# Side-chain swaps in a minibinder against ribonucleotide-diphosphate reductase subunit alpha

This site on ribonucleotide-diphosphate reductase subunit alpha mixes aromatic rings with charged groups of both signs on a mostly helical surface. A binder has to cover the rings without stranding polar groups or pressing like charges together.

Target sequence: MKTFNYYEYNSKRFDRSAKAEQVRNFIFAFKDGKKWATDYAADMVAKSFSQTYGDKAGNFVLVCAPAANSKKYTKRFSHFASKVSQEAKVQNGNDHLFIYGERTAKHNSANHVSESFGYRVALDREYFKGKKVIIFDDVITSGATAQEFASQLAECGAEVMGAMFLARTKRMYN

Starting minibinder, 76 residues: MSSEDIKDMSIEELIELVKEFVKERGDDPSLSPELRFMLVEFQEGIERFENGELDDDQKKYLKFLMFMFFADLYEQ

Predicted complex (target, then binder):
């Protein structure tokens, strides 16, 4: 799957430059749902859609990768996706993705199995069938999560064009 | 000048840096369309800041925008 990222999201241990520090601050603010960072990210992504597709952006669907629960997904991505859709005229696929239950933190519980069985991501198959879809998430590492989501979209009959990320994180290989 | 030279600048200091850049290069025909568009966006944001029209989030947005512009311009 084709991937794109705007920034490198490296730990302070590996990149102490002023630019890298500002990128880390921006990514933390986006994850926390801060309006300034969400607006900035949305404007940046919308500009990329407009530059790439122009007046044909409406033929594409933007959908954000699933979060741990519906509430977190909405807090992080709802304003972002709405703003990108409004500015670039891309379809907002987040309205057609539904998260049920919640994933628990793996390190917190030997008993998380029951809550994991409650966690489910459902896609509106009728909506996604035949759609050209671009995935968005805030940070990519290996891309495995994005590839898994892309496979779920493809099972609905979507054509996954690629994925966009604010940043790629690269930990030092020990 | 480098991004390290501007890392501690206030929003007001970054605004002055933008104003000096626009004064020196605002009519430069070699500026790319993207860069010229960004300079127009800065001027609109700066006017709103100086008129007291920006909230705290909009100030953070403007500051980040100006910082990243100069950081990219000065690096390599």

All structures and effects on binding described here are computed predictions, not laboratory measurements. Each mutant makes one swap in the running best, initially the starting design, and is compared with it.

## F67I

Binder F67, on helix 4, rests against target A18, K19 and Q22. Swapping it for isoleucine brings a large predicted loss, and the mutant has no reliable placement on the target. A shorter, branched side chain probably cannot cover the surface that the flat ring spans.

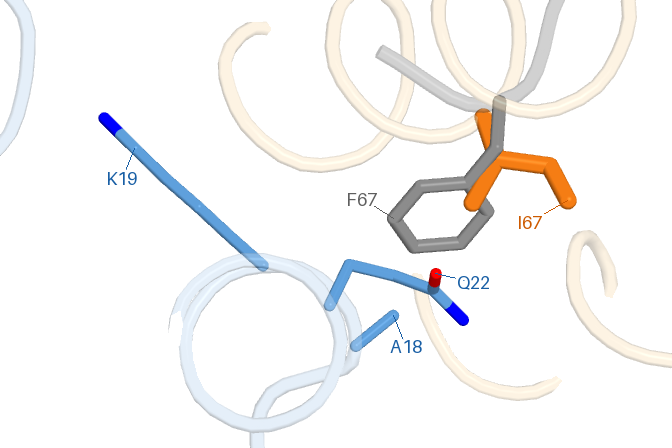
F67I beside target A18, K19 and Q22, with the old side chain in gray, the new one in orange and target residues in blue. These views use one predicted model apiece and draw its polar contacts as dashes; some don't hold up in repeat predictions, and the text doesn't count them.

## F64I

Binder F64, a turn earlier, nestles among target Q22, F26, W36 and Y40. The isoleucine mutant is a far poorer predicted binder, with no dependable model of its complex. Isoleucine is still hydrophobic, which suggests that this aromatic pocket also selects for size and shape.

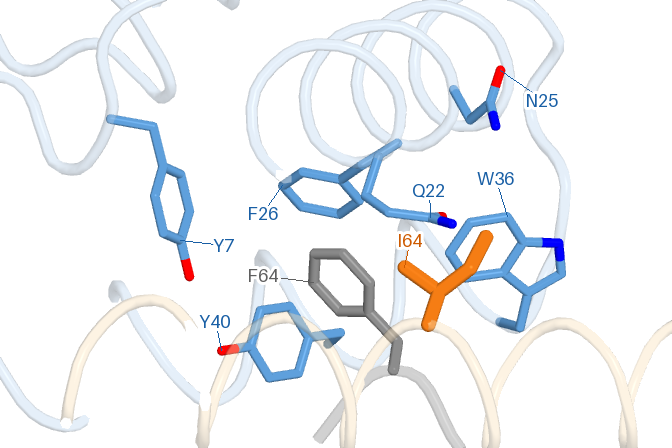
F64I among target Y7, Q22, N25, F26, W36 and Y40.

## L65I

This swap replaces binder L65, which leans on target Y40, with its isomer. A large predicted loss follows, and the bound position becomes uncertain. Moving the branch closer to the backbone may spoil the fit against Y40, and isoleucine also suits helices less well.

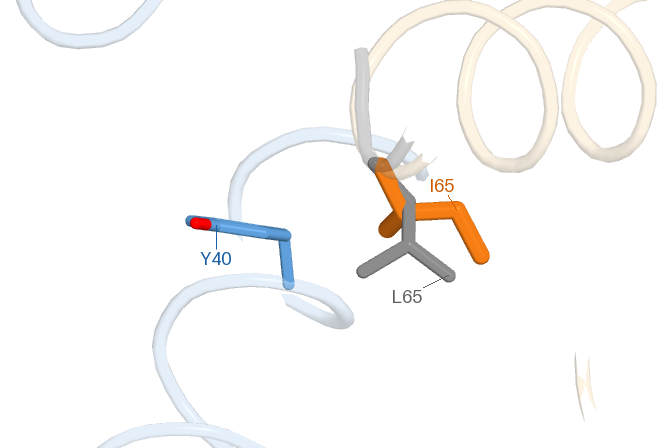
L65I next to target Y40.

## M68W

Binder M68, on helix 4, touches target Y7 and K19. With tryptophan here, the design is a much poorer predicted binder. Its contacts cannot be assigned with confidence, but a rigid double ring plausibly fails to fit where flexible methionine does.

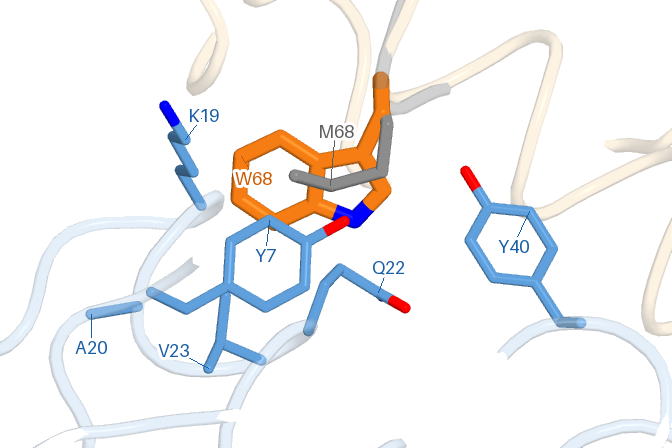
M68W laid onto the earlier design's pose, near target Y7, K19, A20, Q22, V23 and Y40.

## M68Y

Tyrosine takes the place of the same methionine beside target Y7 and K19. The predicted loss is large, and no convincing complex emerges. Even a single ring may be too wide or too stiff for this space.

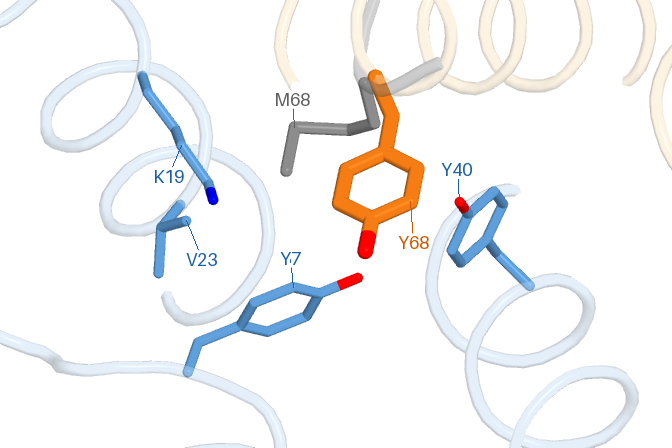
M68Y superimposed on the earlier design's pose, with target Y7, K19, V23 and Y40.

## K60R

Binder K60, on helix 4, lies against target W36. Arginine in its place gives a far poorer predicted binder, whose docking is unresolved. Since the positive charge is retained, the contact may depend on the slender chain and compact tip of lysine.

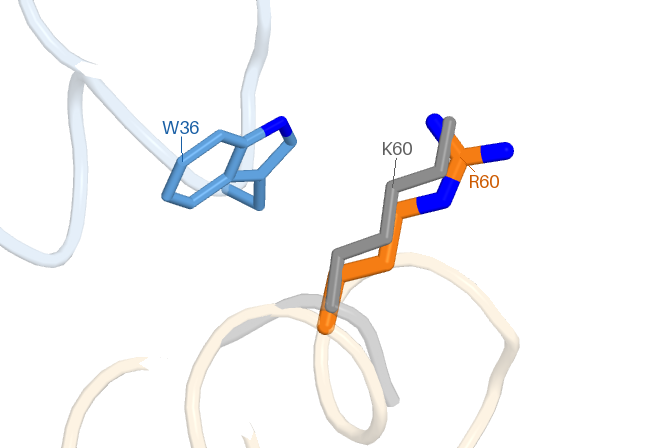
K60R alongside target W36.

## F67N

Here asparagine replaces the binder ring that covers target A18, K19 and Q22. The result is a large predicted loss, with no trustworthy bound arrangement. Like isoleucine, the small amide probably leaves this patch poorly covered, and it is costly to remove from water.

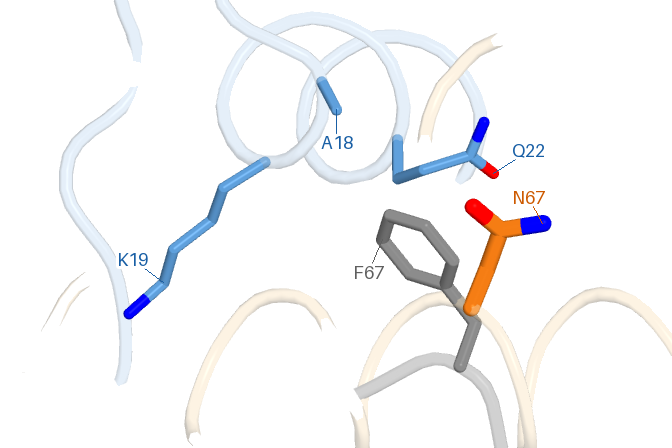
F67N facing target A18, K19 and Q22.

## E75Y

Binder E75, near the end of helix 4, forms a salt bridge with target K19. Swapping in tyrosine makes a much poorer predicted binder that cannot be placed reliably. Removing a negative partner for K19 is a likely contributor. The starting design is still the running best.

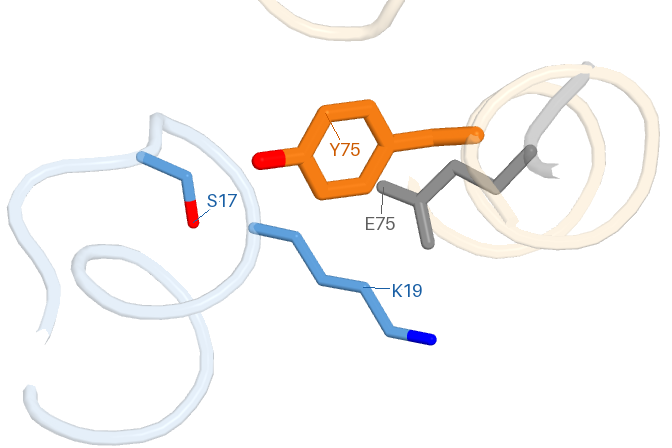
E75Y near target S17 and K19.

## F37Q

Binder F37 sits on helix 3 and makes no consistent contact with the target. Glutamine here yields a predicted gain, and the mutant becomes the running best. Q37 has no lasting target partner in this mutant either, so contacts do not explain the result. A polar residue may simply suit the position better than an unused hydrophobic ring.

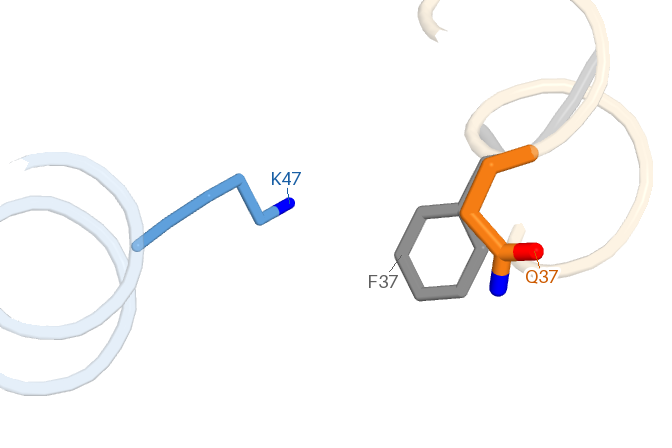
F37Q with target K47.

## F42I

On the F37Q background, isoleucine replaces binder F42, another helix 3 residue without a regular target partner. This mutant is a better predicted binder, making F37Q+F42I the running best. I42 also stays clear of the target. The effect may arise from packing within the binder, although the contacts offer no evidence for that.

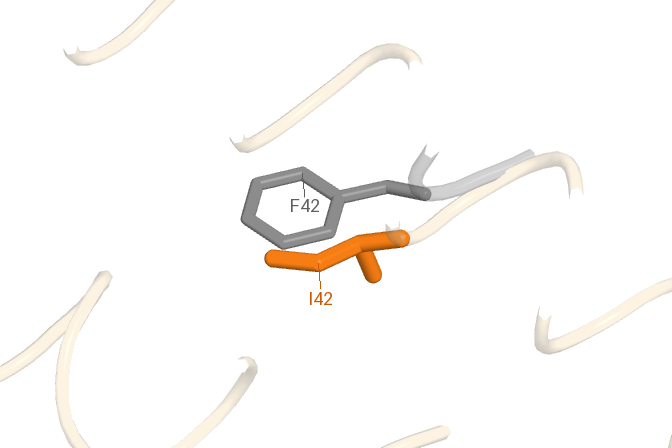
F42I, with no target residue close enough to be drawn.

## D57E

Binder D57, early in helix 4, touches target K35 and W36 and hydrogen-bonds to the W36 backbone. Lengthening it to glutamate causes a predicted loss, so D57 stays. E57 still touches both residues and now hydrogen-bonds to the backbone of each. The added bond may not repay the cost of ordering a more flexible side chain.

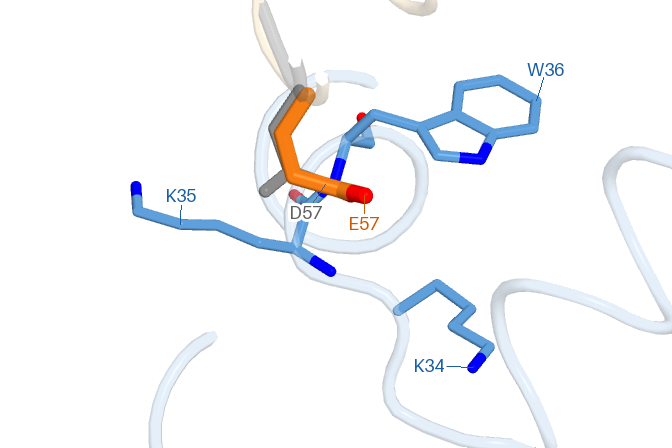
D57E beside target K34, K35 and W36.

## F67W

This swap enlarges the binder ring that lies over target A18, K19 and Q22. The mutant is a far poorer predicted binder than the running best, and its position on the target is uncertain. Together with the isoleucine and asparagine mutants, it suggests a patch closely matched to the dimensions of phenylalanine.

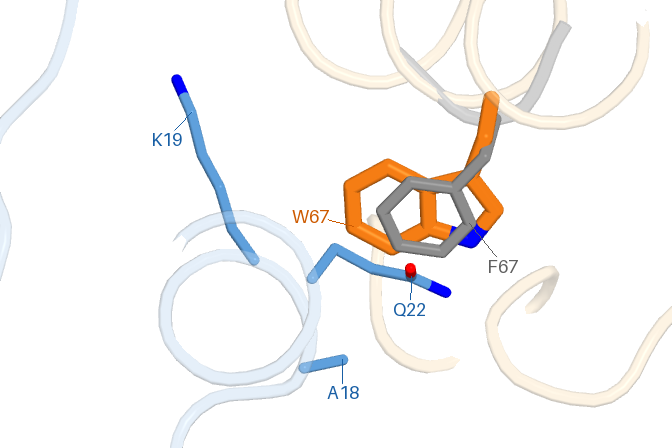
F67W with target A18, K19 and Q22.

## F64Y

Tyrosine adds a hydroxyl to binder F64 in the pocket lined by target Q22, F26, W36 and Y40. A large predicted loss results, leaving no well-defined complex. The hydroxyl may lack room or a hydrogen-bond partner. As isoleucine also fares badly, the pocket appears to favor a plain phenyl ring.

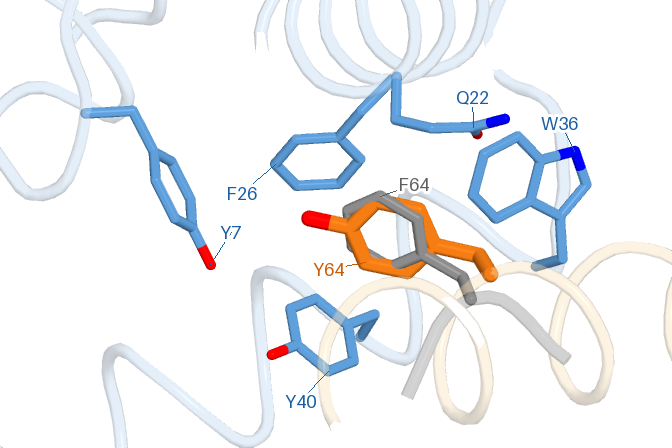
F64Y among target Y7, Q22, F26, W36 and Y40.

## M68H

Histidine replaces binder M68 at its contact with target Y7 and K19. The design becomes a much poorer predicted binder, without a credible docked structure. Rings of differing size and polarity all fare badly here, which points to a need for a slim, flexible, nonpolar chain.

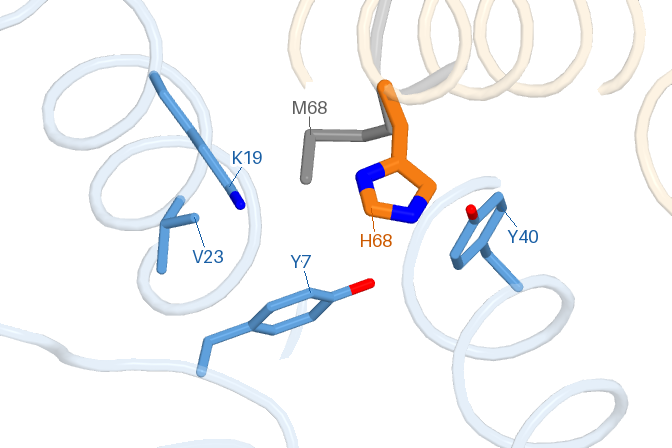
M68H laid onto the earlier design's pose, near target Y7, K19, V23 and Y40.

## K60L

Leucine removes the charge from binder position 60, where lysine lies against target W36. The predicted loss is large, and the swap is dropped. L60 still touches W36, but binder E41 now sits close to target D43, a like charge. That repulsion may contribute. With arginine also disfavored, both the shape and the charge of lysine seem to matter.

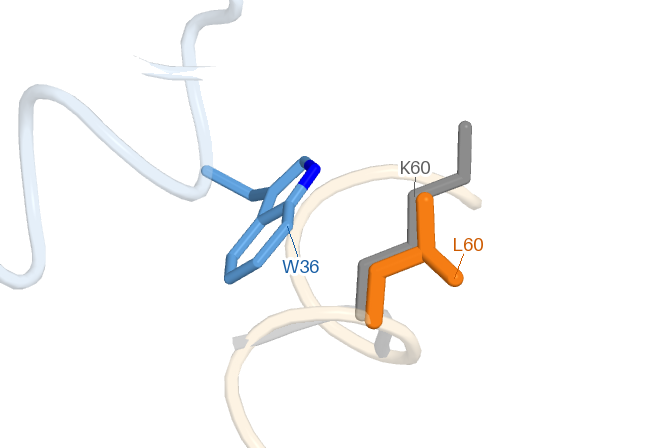
K60L next to target W36.

## E75G

Glycine deletes the side chain of binder E75, the salt-bridge partner of target K19. This mutant is a poorer predicted binder, so F37Q+F42I remains the running best. G75 keeps no persistent contact with the target. The missing charge could account for both this result and that of E75Y, whose bulk may impose a further cost.

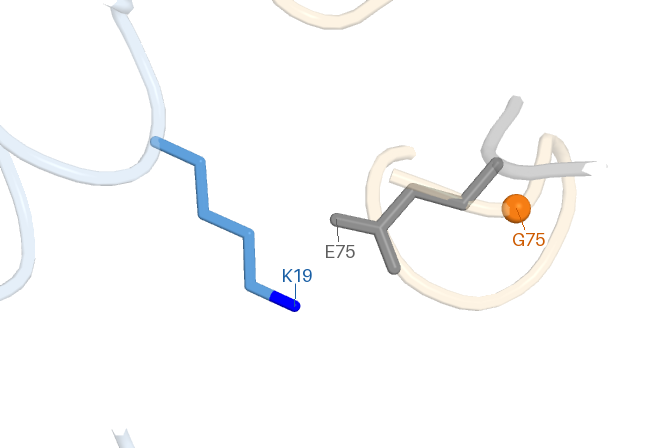
E75G near target K19.

## E41K

Binder E41, on helix 3, forms a salt bridge with target K47 in the running best. Reversing its charge with lysine produces a predicted gain, and the swap is carried forward. K41 pairs with target D43 instead, while binder Q37 gains a hydrogen bond to K47. The likely benefit is that the acidic and basic target residues now each have a suitable partner on helix 3.

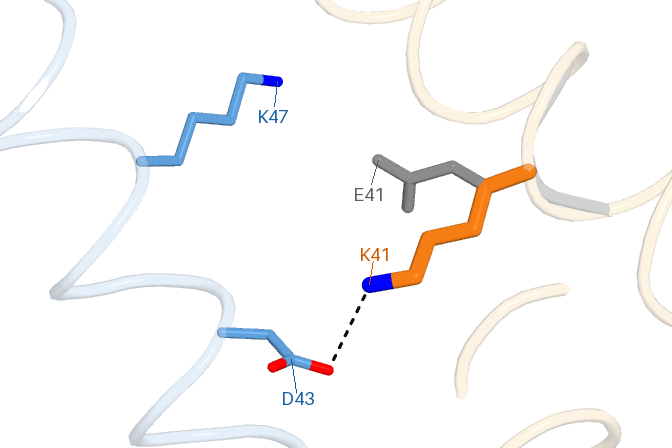
E41K with target D43 and K47.

## Y61F

Binder Y61, on helix 4, contacts target D39, Y40 and D43 and hydrogen-bonds to D43. Phenylalanine, which lacks only the hydroxyl, gives a far poorer predicted binder with no secure placement. The hydrogen bond probably helps to position the ring beside these acidic residues. Y61 is retained.

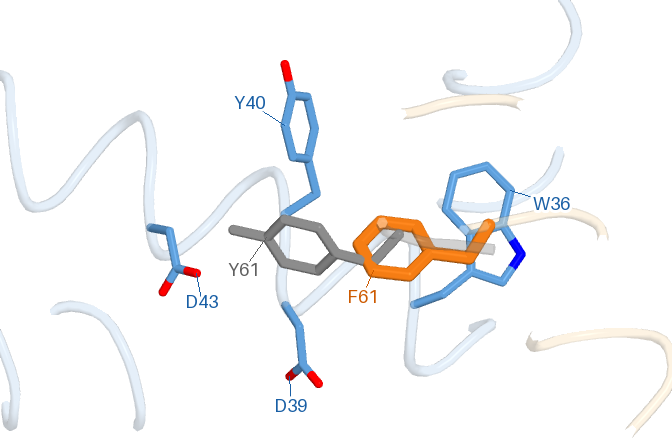
Y61F beside target W36, D39, Y40 and D43.

## F37Q+E41K+F42I and the preferences of the site

The best design overall is F37Q+E41K+F42I, a far better predicted binder than the start, with a confidently modelled interface.

Final sequence: MSSEDIKDMSIEELIELVKEFVKERGDDPSLSPELRQMLVKIQEGIERFENGELDDDQKKYLKFLMFMFFADLYEQ

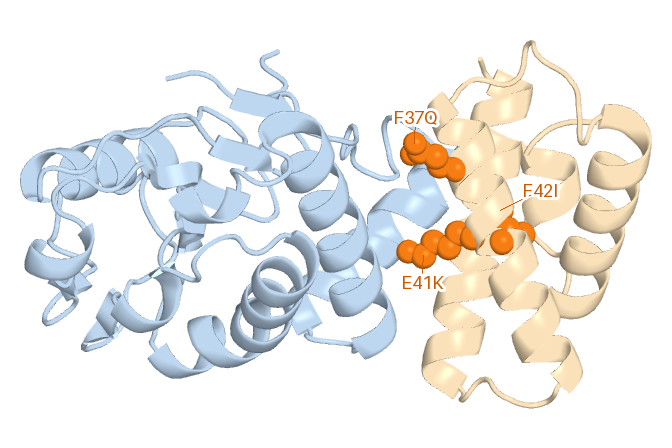
The whole final complex, with the target in pale blue, the binder in pale orange and the side chains that differ from the start as orange spheres.

The predictions favor an interface carried by closely fitted side chains on binder helix 4. Its core is F64 in the pocket of target Q22, F26, W36 and Y40, and F67 over target A18, K19 and Q22. Beside them, the preferred residues are leucine at 65 against target Y40 and flexible methionine at 68 against target Y7 and K19.

Around this core, the predictions favor matched polar groups: a tyrosine hydroxyl at 61 for target D43, a short acid at 57 for the backbone of target W36, and lysine at 60 against that same tryptophan. Target K19 is met by acidic residues near the binder's C-terminus. Glutamate is preferred at 75 over both alternatives tried, although in the final model the salt bridge to K19 comes from binder D72 alone, with binder A71 also touching that lysine.

On helix 3, the favored residues are lysine at 41 for target D43, glutamine at 37, which reaches target K47 once K41 is present, and isoleucine at 42, whose benefit appears indirect. The changes to avoid, by these predictions, are rings at 68, resized side chains at 64 or 67, and removal of the hydroxyl at 61. Even conservative swaps on helix 4, such as L65I and K60R, carry large predicted losses.